The binder covered a mostly helical patch on a GNAT family N-acetyltransferase. One target helix supplied most of this surface, with small alanine and serine side chains along its exposed face and acidic residues toward both ends. A histidine from another helix and a tryptophan from a strand lay at the margins.

The target sequence was: MTPPRSFPTDLCLDSPRLQLRPMRHADAQQWLTIMADPEVMRYWHHAPWQDLAEAQSALAADREAYANGDQLKLGMYRRDTGELIGMVQLFNIDDTSRRGEIGYCLASAVQGRGYMDEALTCFIDYLAHTLHMRRLEAEIDPRNNGSARTLERQGFVLEGTLRARWCVAGELSDSGIYGLLLEPPVA

The starting design, a minibinder of 64 residues, was: SMTPLEKELRATIDEHARLATQLEEAKEAVANGDDGKKELAAELKEAVKKYVKRYMELMKQQQQ

The predicted pose of the binder on its target:
Amino acid sequence: MTPPRSFPTDLCLDSPRLQLRPMRHADAQQWLTIMADPEVMRYWHHAPWQDLAEAQSALAADREAYANGDQLKLGMYRRDTGELIGMVQLFNIDDTSRRGEIGYCLASAVQGRGYMDEALTCFIDYLAHTLHMRRLEAEIDPRNNGSARTLERQGFVLEGTLRARWCVAGELSDSGIYGLLLEPPVA
Amino acid sequence: SMTPLEKELRATIDEHARLATQLEEAKEAVANGDDGKKELAAELKEAVKKYVKRYMELMKQQQQ
């Protein structure tokens, strides 16, 4: 029997312009603003959120998953303003293989300024050197060229394409599967 | 029109939000010295936990 995994209660990762830390109930309105934006949600497989209640329930679920060790989700907060501008997360964790999947999003108003590169560099460093993860995975719509370039800049490699992986509102889409090795393969 | 799963998810979201607001109000009252709200806060905490658990179950089903 493997002991339950746990994450630090007050985790806060620092980068030059950002703090990465768990979102709180009080962040619900700012989080809704991001997740209600159709441009942010363009390649996501669910509709943009419509109201505060959706954000409140999702944040409560995120807090529970964090406490259970099932998902490490951190909000991206600007140091200069305190504004929540996005998130990074680790989920689908396999402790035996030291493997997990990452996800992320960024508010449309701040895209193109290197914030996601900065956040992911900081987050992946933590996953590699503190959580001792060996391999990270990411799944994106291949048409999402911005996300593909973001992953490639972090060292991810496209490992395969799953055709017609999703059917959402009658629209089929493929998935590009990316992998990043944080340790050299062992013999 | 909404499926039964979507209807239950919406209802769970709405009830969780209502209870979560009440819980935060009760917790603030206790923090400000209204000890009469401690039992209410505990009851609301358990109700909120139940609806968060149900929300997570419904989201898992929807994502299947």

All structures and binding outcomes described here came from computation, and none was measured in an experiment.

At the start, two binder helices lay against the target. On the first, R10 formed salt bridges with target D51 and E54, and I13 rested on A53, E54 and S57. Further along, binder H16 met target Q56 and hydrogen bonded to S57, while binder A17 sat against target A53. On the second helix, V52 contacted target A60, Y55 covered S57, A58 and A61, and M56 reached A61 and E64. Each candidate carried one substitution in the binder and was compared with the working design, meaning the best design up to that point.

The first candidate, I13Q, was strongly disfavored by the calculation. Isoleucine had laid its branched hydrocarbon side chain across target A53, E54 and S57, whereas with glutamine the binder could not be placed reliably. An amide needs hydrogen bonding partners when it is shielded from water, so it was probably a poor replacement in this close nonpolar contact. I13 was kept.

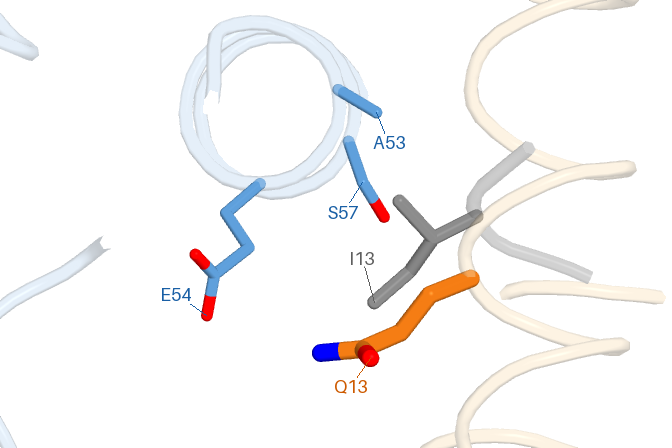
I13Q beside target A53, E54 and S57, with the old side chain in gray, the new one in orange and the target's residues in blue. Dashes in these pictures mark polar contacts in a single prediction; the text counts only contacts that most of the models share.

With R10L, predicted affinity decreased sharply. The arginine on the first helix had paired with target D51 and E54, and the leucine variant had no dependable binding geometry. Leucine suits a helix, but it is shorter and uncharged, and it presumably had little to offer these carboxylates.

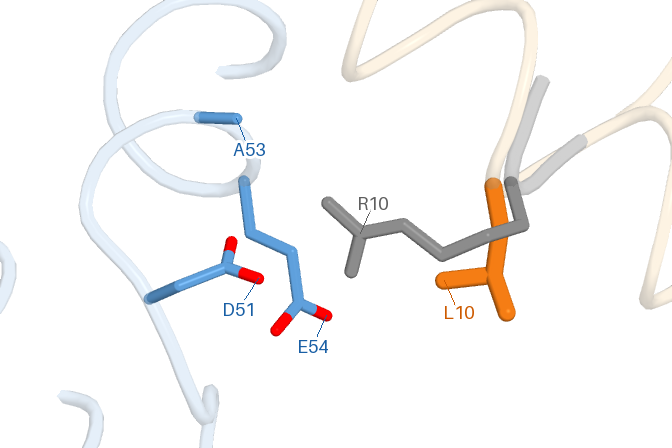
R10L, overlaid on the earlier design's pose, with target D51, A53 and E54.

V52A, on the second helix, increased predicted affinity. Valine had leaned on target A60, while the smaller alanine lay against A61 and E64. The effects spread to the first helix, where H16 left target Q56, gained contact with A60 and A61, and added a hydrogen bond to the backbone of S57. Binder Y55 lost its contact with target S57, and M56 its contact with E64. This rearrangement suggested that trimming the side chain let the binder settle into a better fit against the target helix. The V52A candidate became the working design.

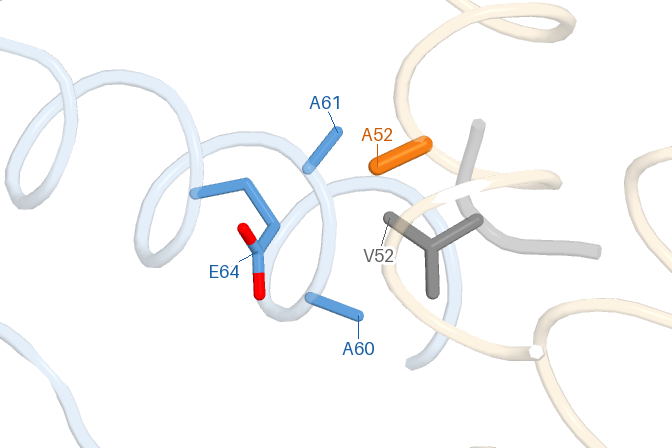
V52A with target A60, A61 and E64.

One helical turn away, V48I was disfavored by the calculation. Valine had only grazed target A60, and isoleucine made an equally faint contact with E64. Meanwhile, binder K49 lost its contact with E64. The extra carbon thus bought no substantial packing and may have disturbed a useful neighbor, so V48 stayed.

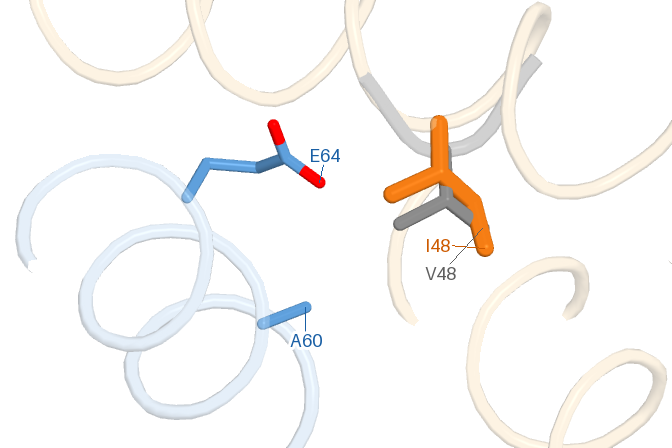
V48I with target A60 and E64.

Q63S, near the binder's C terminus, left predicted affinity essentially unchanged. Glutamine had no lasting contact with the target, and serine merely brushed W166. Exchanging one polar side chain for another at the fringe of the interface apparently mattered little, and the substitution was not carried forward.

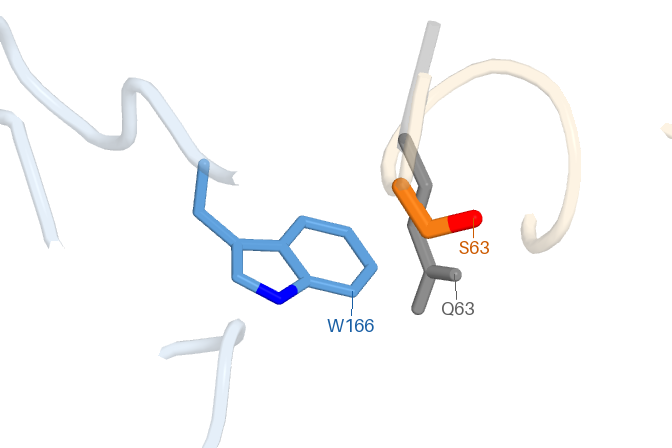
Q63S with target W166.

The calculation neither favored nor disfavored D14P. Aspartate and proline both made only glancing contact with target A53, although the salt bridge from binder R10 to target D51 disappeared in the variant. Proline usually strains the middle of a helix, and the contacts did not explain why that and the lost bridge carried no apparent cost. The working design retained D14.

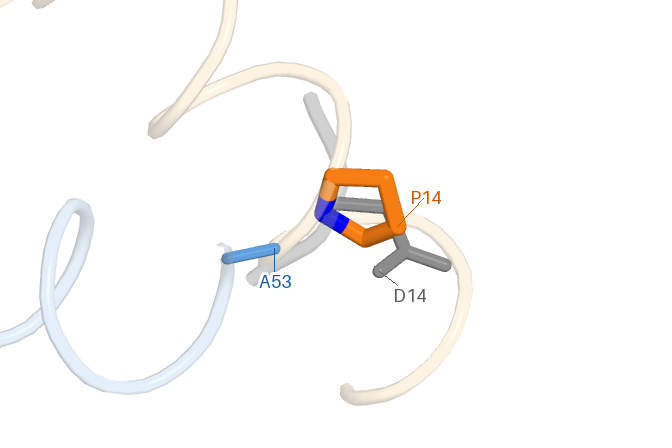
D14P with target A53.

Predicted affinity decreased steeply with A17Y. In the working design, this first-helix alanine fitted against target A53 and Q56, but with tyrosine the model found no trustworthy arrangement of the complex. Where a methyl group already reaches the opposing helix, there is probably no room for an aromatic ring.

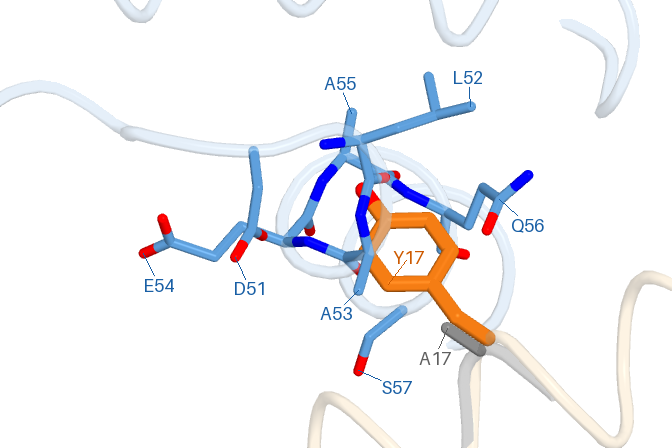
A17Y, overlaid on the earlier design's pose, with the target stretch from D51 to S57.

R10E was heavily disfavored by the calculation. The arginine it replaced formed a salt bridge with target D51, and the glutamate variant could not be docked with any certainty. Reversing the charge would put a carboxylate near the acidic D51 and E54, likely turning attraction into repulsion.

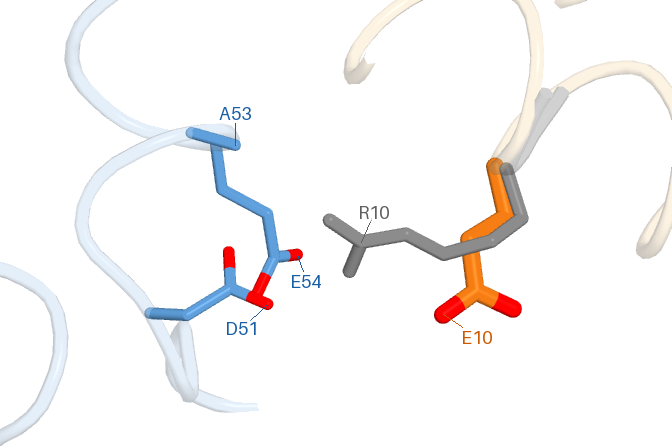
R10E, overlaid on the earlier design's pose, with target D51, A53 and E54.

For H16K, too, the decrease in predicted affinity was large. Histidine had hydrogen bonded to the side chain and backbone of target S57 and nestled against S57, A60 and A61. With lysine, the binder's placement became uncertain. This central part of the target surface is uncharged, so a lysine would plausibly have to shed water without finding a compensating partner. H16 remained in the working design.

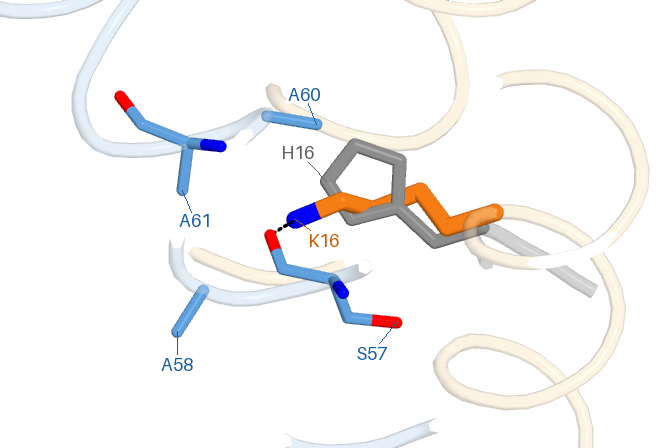
H16K with target S57, A58, A60 and A61.

The candidate carrying R10S showed a large decrease in predicted affinity. Its position on the target was poorly defined, and a short, neutral serine could not reproduce the arginine's salt bridge to target D51. Nonpolar, acidic and small polar replacements had now all fared badly, which pointed to a need for reach and positive charge at binder position 10. Since D14P had lost the bridge without penalty, the arginine's value may have lain in complementing the acidic patch generally, more than in one fixed pairing.

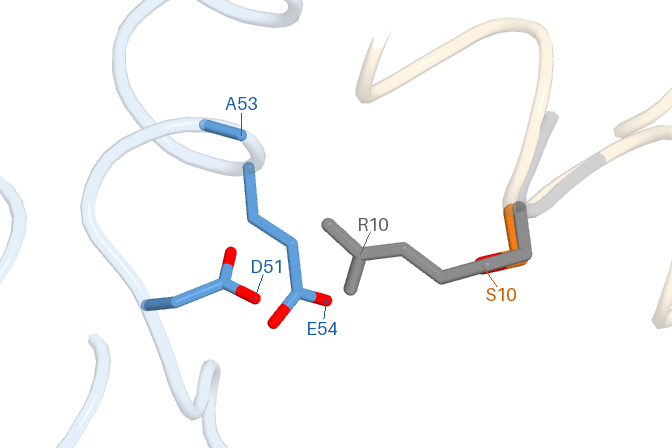
R10S, overlaid on the earlier design's pose, with target D51, A53 and E54.

The calculation strongly disfavored A17G. Alanine's firm contact with target A53 and Q56 gave way to only faint contact with A53, Q56 and S57, and binder D14 came close to the like charge of target D51. Losing the methyl group probably left a gap, and glycine also tends to loosen a helix. Taken with A17Y, this suggested that the position could be underfilled as well as overfilled.

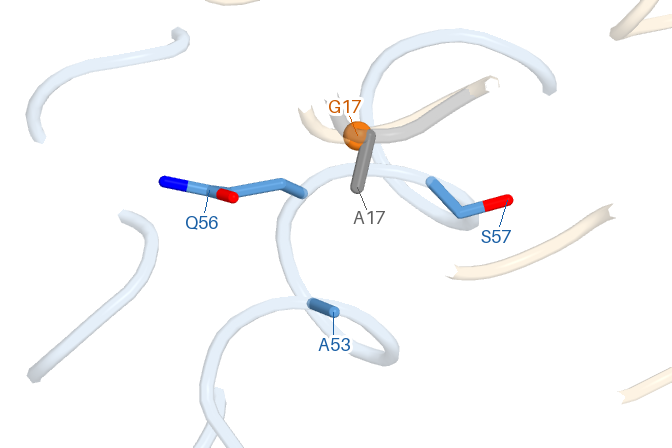
A17G with target A53, Q56 and S57.

D14W decreased predicted affinity by a wide margin. Tryptophan pressed against target A53, which the aspartate had only skimmed, so the added contact did not account for the result. Because proline had been tolerated here, loss of the negative charge was an unlikely cause. The bulky indole may instead have crowded this edge of the interface.

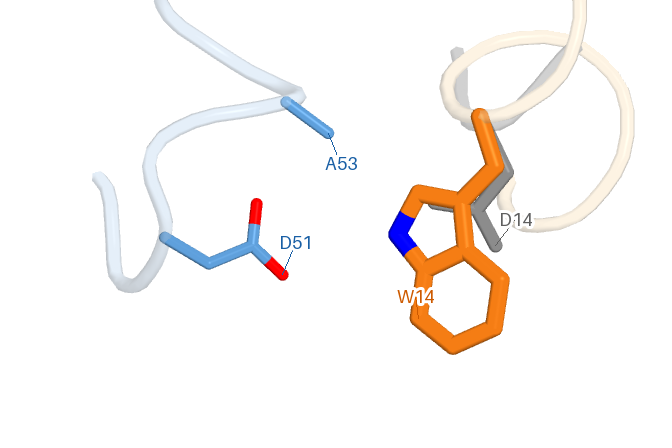
D14W with target D51 and A53.

H16L was favored by the calculation. Leucine gave up the histidine's hydrogen bonds to target S57 and its contact with A61, but still lay against S57 and A60. Those hydrogen bonds were evidently dispensable in the model. A likely reading, consistent with H16K, was that this sheltered spot suited an uncharged side chain, and that leucine covered it without the cost of burying polar atoms. The substitution joined V52A in the working design.

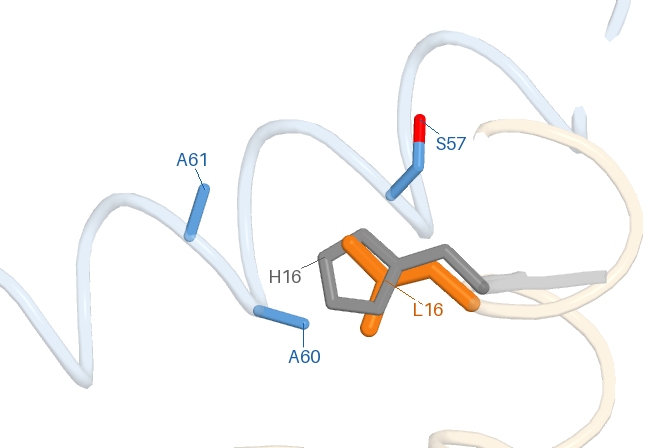
H16L with target S57, A60 and A61.

On this background, A17T decreased predicted affinity. Alanine had contacted target A53, while threonine contacted both A53 and Q56 and hydrogen bonded to the backbone of A53 and S57. Elsewhere, binder V48 gained contact with target E64, but binder T21 lost its hydrogen bond to target H25. The new interactions did not add up to a benefit, perhaps because the branched threonine fits a helix less well and nudged the binder away from H25. Alanine was kept, having outperformed smaller and larger residues alike.

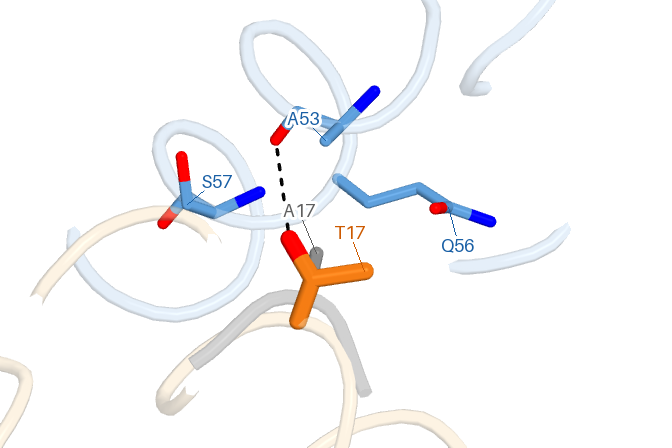
A17T with target A53, Q56 and S57.

Predicted affinity held about steady with A20S, a turn further along the first helix. Both alanine and serine lay just within reach of target H25, Q56 and A60. The added hydroxyl formed no new hydrogen bond with the target and seemed small enough to be accommodated, so the working design stayed as it was.

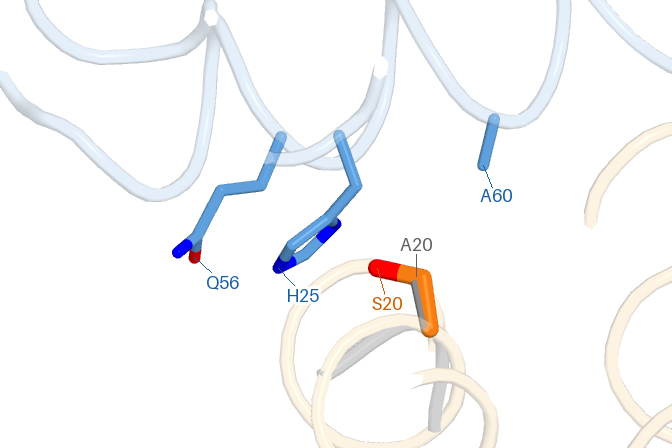
A20S with target H25, Q56 and A60.

Q63M made no appreciable difference to predicted affinity. Glutamine now grazed target W166, and methionine did no more than that. Although methionine can sit well against an aromatic ring, this position was probably too peripheral to exploit it, in keeping with Q63S. The substitution was not adopted.

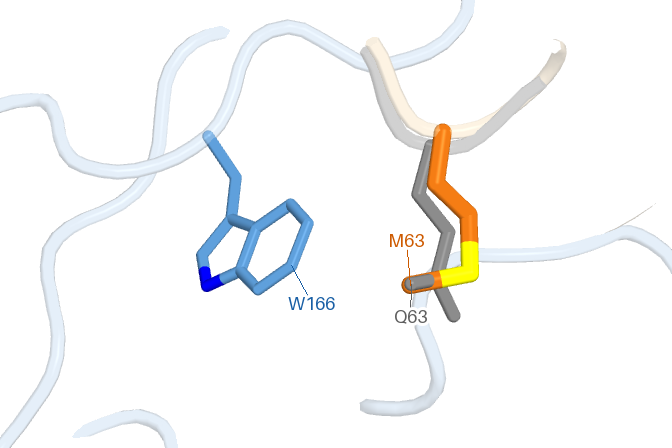
Q63M with target W166.

The best design overall was H16L/V52A, which the calculation strongly favored over the starting design and whose interface was modelled with confidence.

Its sequence was: SMTPLEKELRATIDELARLATQLEEAKEAVANGDDGKKELAAELKEAVKKYAKRYMELMKQQQQ

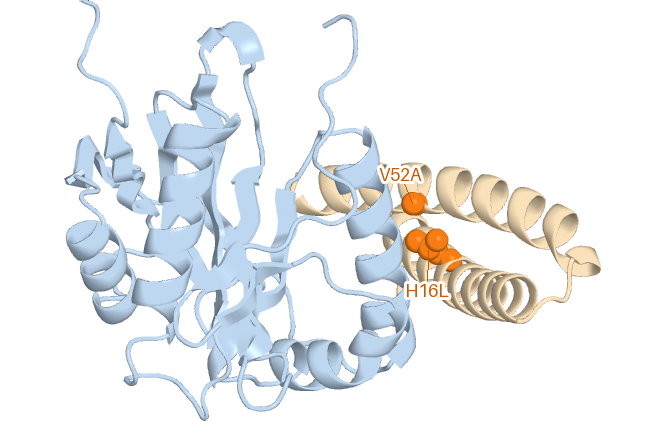
The whole final complex, with the target in pale blue, the binder in pale orange and the side chains that differ from the start as orange spheres.

Against this target, the predictions favored a close-fitting, largely nonpolar face with a positive charge at one end. On the binder's first helix, that meant arginine at 10 facing target D51, isoleucine at 13 over A53, E54 and S57, leucine at 16 against S57 and A60, and alanine at 17 against A53. On the second, it meant a small alanine at 52 against target A61 and E64. Binder Y55 and M56 also covered target A61, K49 met E64, and T21 and E24 engaged H25, although these positions were never varied. Nor was binder K27, which ended up near the like charge of target R63.

The predictions argued against replacing the binder's R10 with neutral or acidic residues, placing a polar amide at 13 or a charge at 16, moving away from alanine at 17, and adding bulk at 14 or 48. The changes tried at 20 and 63 made little difference. Overall, the calculation favored side chains sized to the low relief of the target helix, and extra contacts or hydrogen bonds alone did not increase predicted affinity.